Client: What surface of the target does this nanobody cover?

Consultant: The target is the ribosomal silencing factor RsfS from Gammaproteobacteria. The nanobody covers a patch of strands, loops and helix that mixes hydrophobic and acidic side chains. All structures and changes in binding here are computed, with nothing measured in a lab.

Client: Here are the sequences, numbered sequentially rather than by an antibody scheme.

Target: MNSKNIELSLVNELDNSKAHDVVTINVSKITSEMMSMIIATGNSTRHVRSVSMAITEFAKNQDIKVIGIEGQNSGEWVLIDLGDTVVHVMLSETRKLYDLEKLWSQPKSAS

Starting nanobody: QVQLVESGGGSVQAGGSLRLSCVASGDTSNILSMGWFRQAPGKEREGVAALRPVFGSTYYADSVKGRFTVSLDNAKNTVYLQMNSLKPEDTALYYCAASNLVFRNILSASYYGYWGQGTQVTVSA

Modelled complex:
């Protein structure tokens, strides 16, 4: 079970679901909870929910345990925790506001 | 920079209730986790209850589940801890904490970068 192959498969599934601006960030040097984050943008709350459902079904079909899902009701930002990889599907304005790419791309000292 | 100010602590008899408040101020737009921690004399700080403001999800330590409720008032940037059915073992200094990160173990103090000064809760038998 190679986490890199899982990441690539998730990116492909996001593309198949018409999500855009797909970015993968290696966070293994920042936290021990996961290896990577994948961030993608949906066009509407319905699209974000639809993409998140597709990712969840894809994970189940690959026997990848879905540890948690947050935000599906709103559809502004859905977080899908797959263990070694966490997928974020967001509206464009929400993605800009929280700017996860900047927060997680810089080294951080333990407090 | 985020400042956290707790209030609402005090003394109460076992079985009683208290509501703690934590007002967040400063650059609060990117806070992704908020929680309550407590430290009794001679013990390590432990997570009590937490929430993710963006998602509204809540998390509780087993020892307080069913008795404590954490909630958020976004308009006031205030997180509350409603503590019911209090027991002497709930006696502790209670801290509010916040983080700019989303992480799985939301009750782990090590991931929180912003802390309040604490408010004392004392529960007498």
């Amino acid at each position: 079970m190679n986490s890199k192959n899982i990441e690539l498969s998730l990116v492909n599934e996001l593309d198949n679901s018409k999500a855009h601006d797909v970015v993968t960030i290696n966070v293994s040097k920042i936290t021990s909870e996961m290896m990577s984050m994948i961030i993608a943008t949906g066009n509407s709350t319905r699209h974000v929910r639809s993409v998140s459902m597709a990712i969840t079904e894809f994970a189940k079909n690959q026997d990848i345990k879905v540890i948690g899902i947050e935000g599906q009701n709103s559809g502004e930002w859905v977080l899908i925790d797959l263990g070694d990889t966490v997928v974020h599907v967001m509206l464009s304005e929400t993605r800009k506001l929280y700017d996860l790419e900047k927060l997680w791309s810089q080294p951080k000292s333990a407090s | 920079q985020v400042q956290l100010v707790e209030s609402g602590g005090g003394s109460v008899q076992a079985g009683g209730s208290l509501r703690l408040s934590c007002v967040a101020s400063g650059d609060t737009s990117n806070i992704l986790s908020m929680g309550w921690f407590r430290q009794a004399p001679g013990k390590e700080r432990e997570g009590v209850a937490a929430l993710r403001p963006v998602f509204g999800s809540t998390y509780y330590a087993d020892s307080v589940k069913g008795r404590f409720t954490v909630s958020l008032d976004n308009a006031k940037n205030t997180v509350y801890l409603q503590m019911n059915s209090l027991k002497p073992e709930d006696t502790a200094l209670y801290y509010c904490a916040a983080s700019n990160l989303v992480f799985r173990n939301i009750l782990s103090a090590s991931y929180y970068g912003y802390w309040g000064q604490g408010t004392q809760v004392t529960v007498s038998a």

The first trial mutates the binder's CDR3: methionine in place of Leu101, lysine in place of Arg104 and arginine in place of Asn105.

Consultant: Computed binding goes down sharply. Leu101 rests on the target's Trp104, Arg104 forms a salt bridge with its Asp81, and Asn105 makes a backbone hydrogen bond to its Glu33. The variant has no reliable pose, so the cause is unresolved.

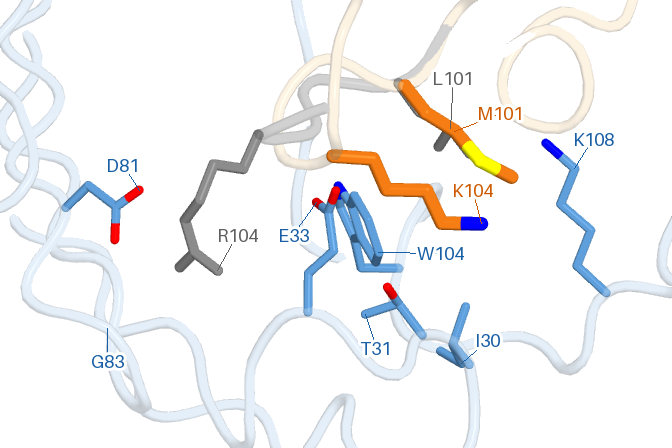
Lys104 and Met101 near target Asp81 and Trp104, with old side chains gray, new ones orange and target residues blue. These views use one predicted model apiece and draw its polar contacts as dashes; the description keeps to bonds found in a majority of the models.

Client: What about isoleucine in place of Ser29 and methionine in place of Leu32, in CDR1, with arginine in place of Phe103 in CDR3?

Consultant: Predicted affinity holds level. Ile29 reaches the target's Leu97, Met32 keeps leucine's contacts, and Arg103 lies against its Glu33 and Trp104, for no net gain. The starting design remains the incumbent, the best so far, on which each trial builds.

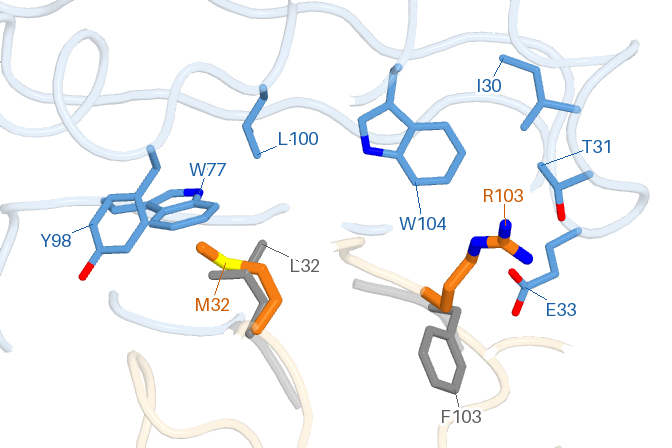
Met32 and Arg103 with target Glu33, Trp77, Tyr98 and Trp104.

Client: Leucine in place of Ser29, lysine in place of CDR2's Arg52 and phenylalanine in place of Leu101?

Consultant: These are expected to enhance affinity, and all carry forward. Leu29 meets the target's Leu97, Lys52 preserves a salt bridge to its Glu70, and Phe101 extends beyond its Trp104 to Ile30 and Leu103. Extra hydrophobic burial may explain the shared gain.

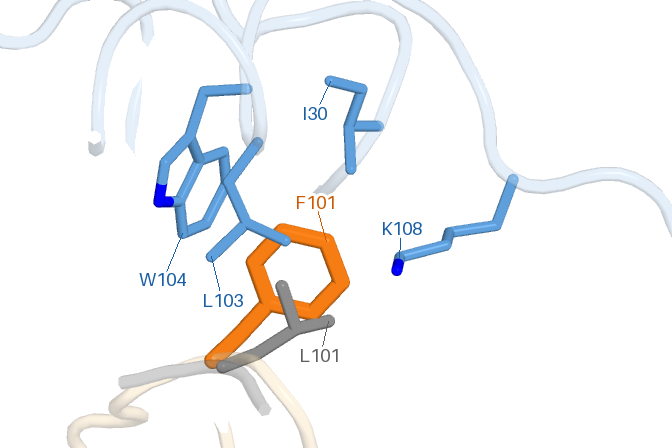
Phe101 among target Ile30, Leu103 and Trp104.

Client: Phenylalanine in place of Asn100, in CDR3?

Consultant: Computed binding hardly moves. Either side chain leans on the target's Leu103, and the ring finds no new partner. Asn100 stays.

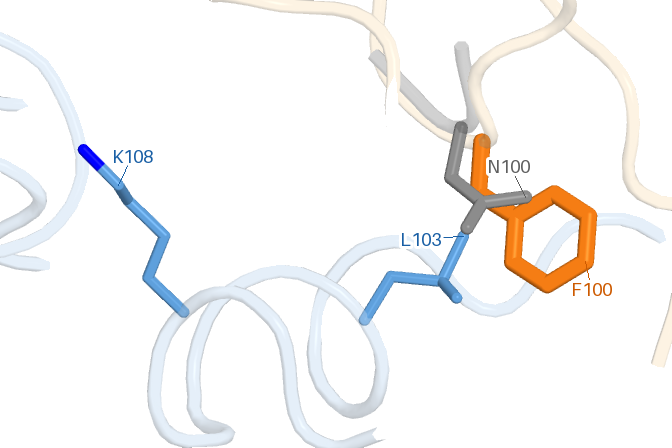
Phe100 beside target Leu103 and Lys108.

Client: Histidine in place of both Phe55 in CDR2 and Asn105, plus lysine in place of Tyr111 in CDR3?

Consultant: That is predicted to destabilize the complex severely, leaving no dependable pose. Phe55 covers the target's Glu70, Gly71, Trp77 and Leu79. Polar histidine may suit that largely hydrophobic spot poorly, though the other mutations could contribute.

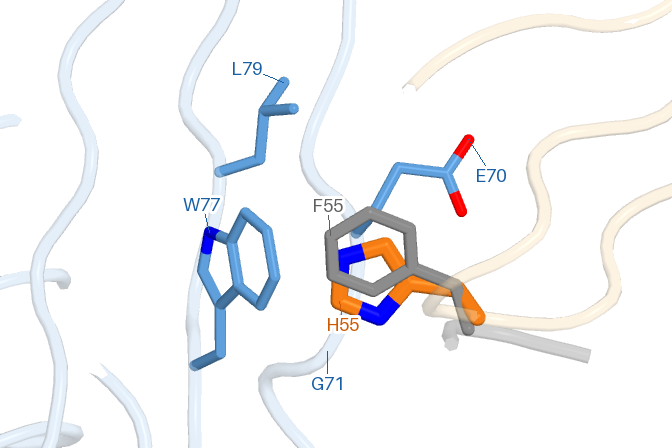
His55 with target Glu70, Gly71, Trp77 and Leu79.

Client: Alanine in place of Ser57 and phenylalanine in place of Tyr59, in CDR2, with aspartate in place of Tyr111?

Consultant: Computed binding goes down. The CDR2 mutations remove hydroxyls that hydrogen-bond to the target's Glu70. Asp111 bonds to its Thr31 and Ser32 but brings negative charge near its Glu33. Lost bonds and repulsion could both matter.

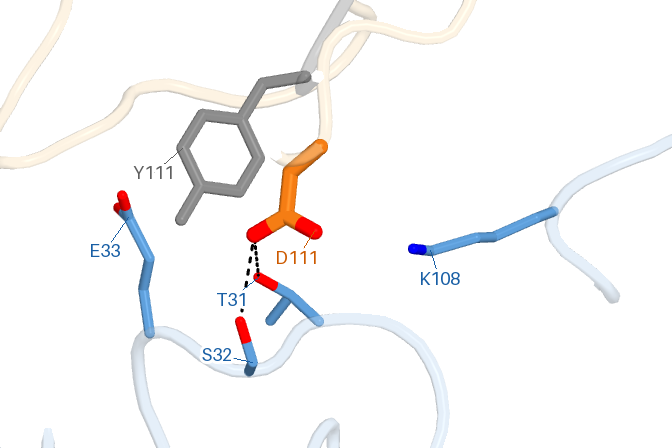
Asp111 near target Thr31, Ser32 and Glu33.

Client: Tyrosine in place of Arg104, alone?

Consultant: This is expected to reduce affinity. Tyrosine still touches the target's Ile67 but loses the Asp81 salt bridge and the hydrogen bonds to Glu33 and Gly83, and the pose shifts. This acidic spot seems to favor arginine's charge and hydrogen-bond donors.

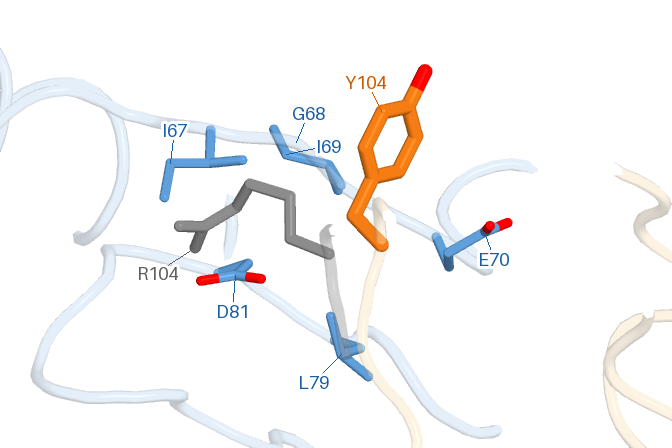
Tyr104 near target Ile67, Leu79 and Asp81, with the old binder laid onto the new pose.

Client: Arginine in place of Asn30, in CDR1?

Consultant: Computed binding goes up, so Arg30 joins the incumbent. Asparagine only grazes the target's Tyr98, while arginine also brushes its Leu97 and Asp99. Such light contacts do not fully explain the gain.

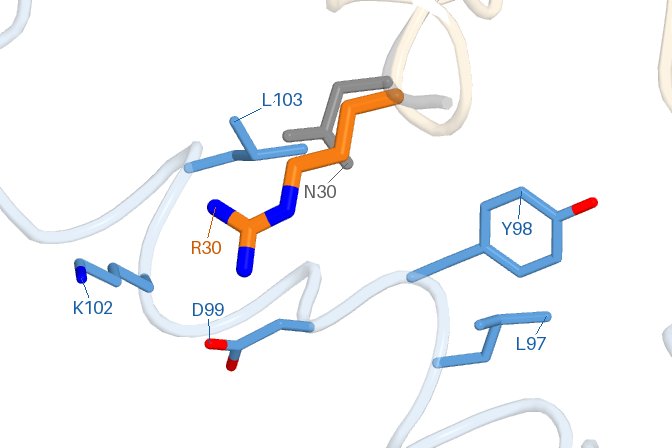
Arg30 near target Leu97, Tyr98 and Asp99.

Client: Lysine in place of Tyr111, by itself this time?

Consultant: No real change in affinity is predicted, and tyrosine stays. Lysine only skims the target's Ser32 and Glu33, so the ring's packing against Glu33 appears dispensable.

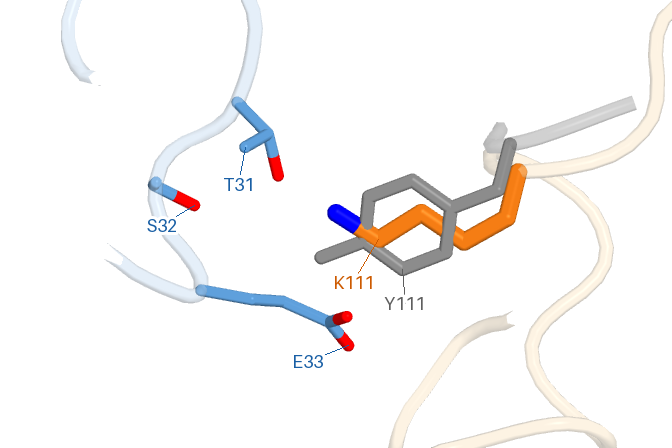
Lys111 beside target Thr31, Ser32 and Glu33.

Client: Isoleucine in place of Phe55, histidine in place of Asn100 and tyrosine in place of Phe101?

Consultant: Computed binding drops steeply, and no trustworthy pose emerges. Both phenylalanines occupy hydrophobic sites, so losing one ring or adding a hydroxyl to the other might be costly, but the mutations cannot be separated.

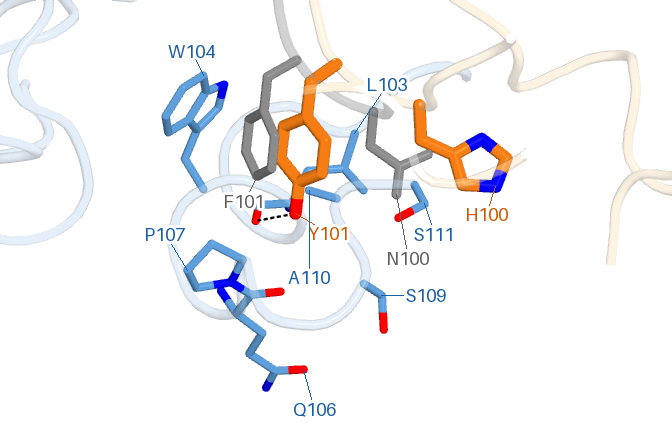
Tyr101 and His100 near target Leu103 and Trp104.

Client: Alanine in place of Arg30, tryptophan in place of Phe55 and tyrosine in place of Ser57?

Consultant: A large reduction in affinity is expected, with the pose uncertain. Larger rings could crowd the target's Glu70, and alanine gives up arginine's reach. Neither explanation is isolated.

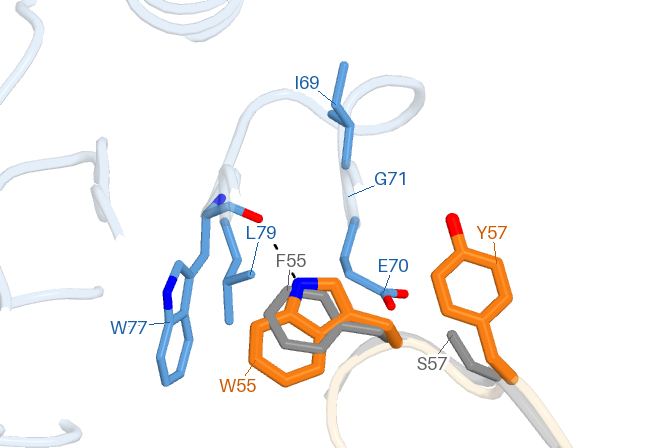
Trp55 and Tyr57 around target Glu70, Trp77 and Leu79.

Client: Methionine in place of Ile106, in CDR3?

Consultant: It is predicted to stabilize the complex and is kept. Neither residue touches the target consistently, so the effect is probably indirect. The binder's Arg30 now settles against the target's Tyr98 and Leu103 and hydrogen-bonds to the Tyr98 backbone, although the binder's Phe101 and Phe103 lose some packing.

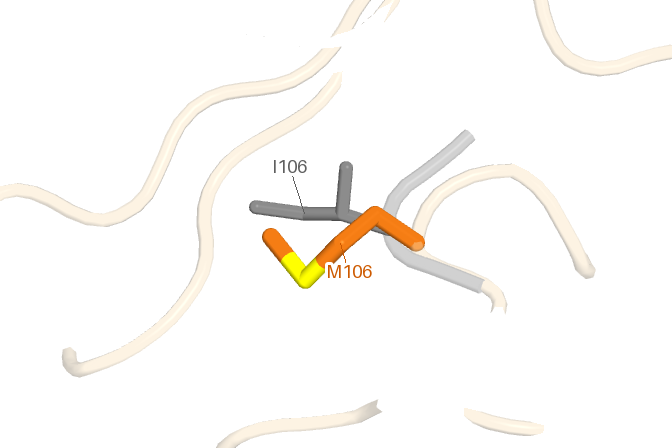
Met106, with no target residue close enough to draw.

Client: Serine in place of Arg104?

Consultant: Predicted affinity falls. Like tyrosine, serine keeps the target's Ile67 but forfeits the salt bridge and hydrogen bonds. With large and small neutral replacements both losing, arginine's chemistry probably matters more than its bulk.

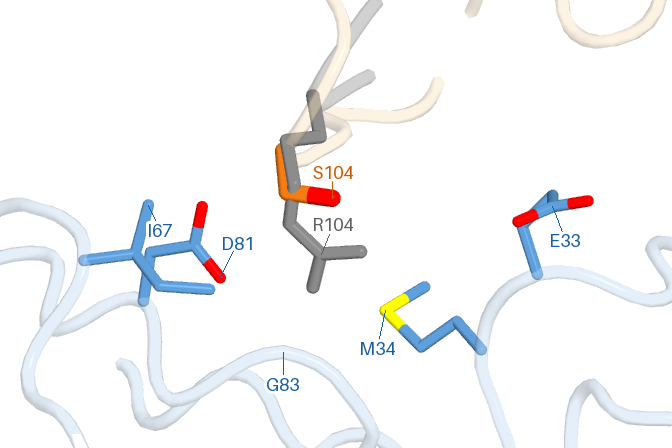
Ser104 with target Glu33, Ile67, Asp81 and Gly83.

Client: Asparagine back in place of Arg30?

Consultant: Computed binding goes down heavily. Asparagine retains the target's Leu103 but loses the packing on Tyr98 and the bonds to the backbone of Leu97 and Tyr98. It is probably too short.

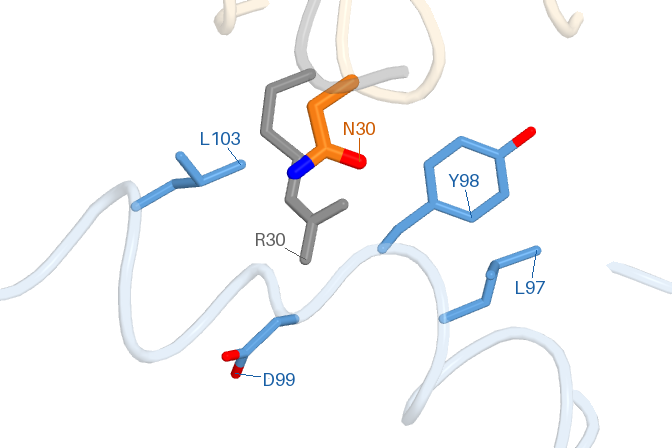
Asn30 near target Leu97, Tyr98 and Leu103.

Client: Serine in place of Leu29, leucine in place of Lys52 and aspartate in place of CDR3's Gly113?

Consultant: Together they are predicted to destabilize the complex greatly. Ser29 gives up packing against the target's Leu97 and Tyr98, Leu52 cannot form the salt bridge to its Glu70, and Asp113 makes only glancing contact. The binder's Arg30 also loses its bonds to the target backbone. Any of these could contribute.

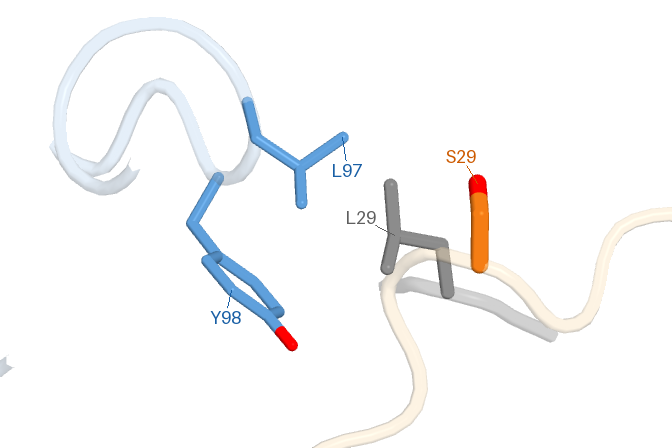
Ser29 beside target Leu97 and Tyr98.

Client: Tryptophan in place of Gly113?

Consultant: Computed binding is essentially unchanged, so glycine remains. Tryptophan adds packing against the target's Ile30 and Lys108, but contact at this edge apparently counts for little.

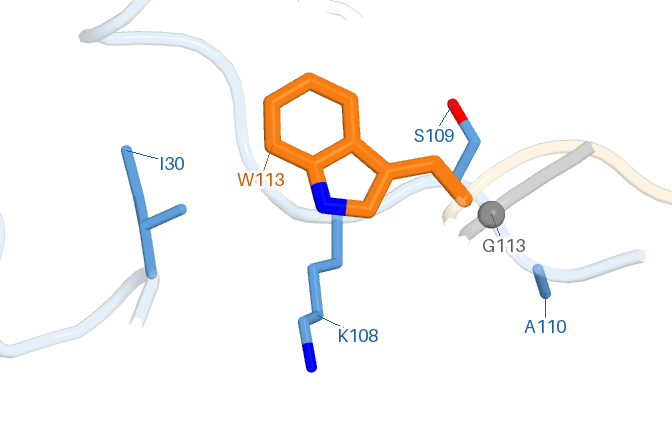
Trp113 with target Ile30 and Lys108.

Client: Threonine in place of Leu29?

Consultant: Expect it to reduce affinity. Threonine holds the target's Leu97 but loses its Tyr98, and the binder's Leu32 and Asn100 slip from the target's Trp104. Leucine's longer hydrophobic side chain seems to fit this helix better.

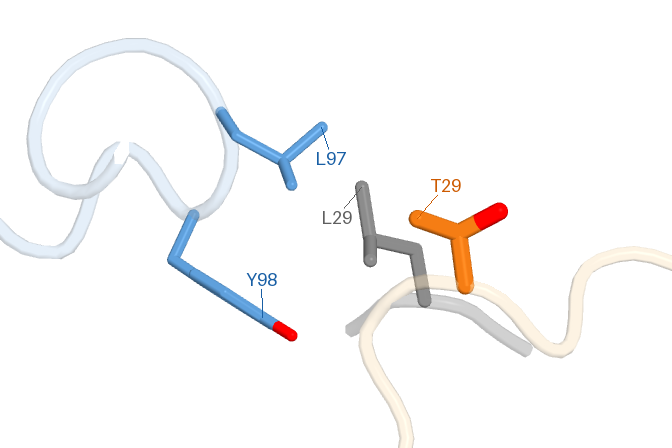
Thr29 beside target Leu97 and Tyr98.

Client: Tryptophan in place of Arg30, asparagine in place of Tyr111 and serine in place of Gly113?

Consultant: Computed binding goes up, and all are kept. Trp30 preserves the packing on the target's Tyr98 and Leu103 and the bond to the Tyr98 backbone, suggesting that positive charge is unnecessary there. Asn111 and Ser113 make little or no contact, while the binder's Phe103 regains the target's Glu33. Credit belongs to the set.

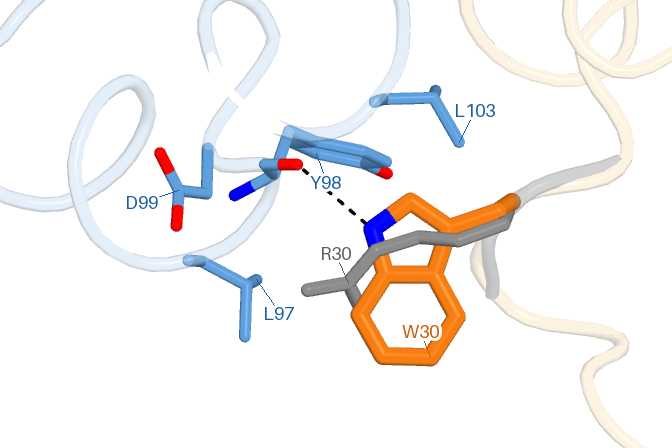
Trp30 with target Leu97, Tyr98 and Leu103.

Client: Which design is best overall?

Consultant: That last one. Its modelled interface is confident, and its predicted binding is far stronger than the starting design's. It carries Leu29, Trp30, Lys52, Phe101, Met106, Asn111 and Ser113.

Final nanobody: QVQLVESGGGSVQAGGSLRLSCVASGDTLWILSMGWFRQAPGKEREGVAALKPVFGSTYYADSVKGRFTVSLDNAKNTVYLQMNSLKPEDTALYYCAASNFVFRNMLSASNYSYWGQGTQVTVSA

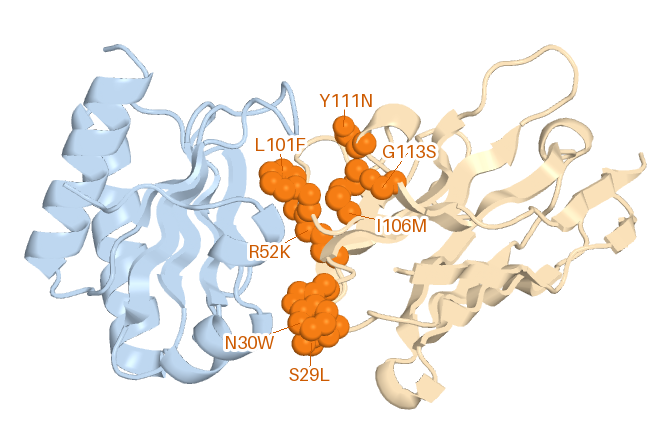
The final complex, target pale blue and binder pale orange, with side chains that differ from the start as orange spheres.

Client: So what does this target want from a binder?

Consultant: The predictions favor hydrophobic cover with polar anchors. Against the target's Leu97, Tyr98 and Leu103, they favor leucine at binder position 29 and a large hydrogen-bond donor at 30. The binder's Leu32, Val54 and Phe55 cover the target's Trp77, while Phe101 sits among its Ile30, Met37 and Trp104. The target's Glu70 pairs with a positive charge at binder position 52 and hydroxyls at 57 and 59, and its Asp81 with arginine at 104. Methionine is favored at 106, probably indirectly, while 111 and 113 tolerate some variety.

The predictions argue against short polar residues at 29 and 30 and neutral replacements for Arg104. Replacing Phe55, removing Glu70's partners or placing an acid near the target's Glu33 also looks risky, though those mutations appear only in combinations.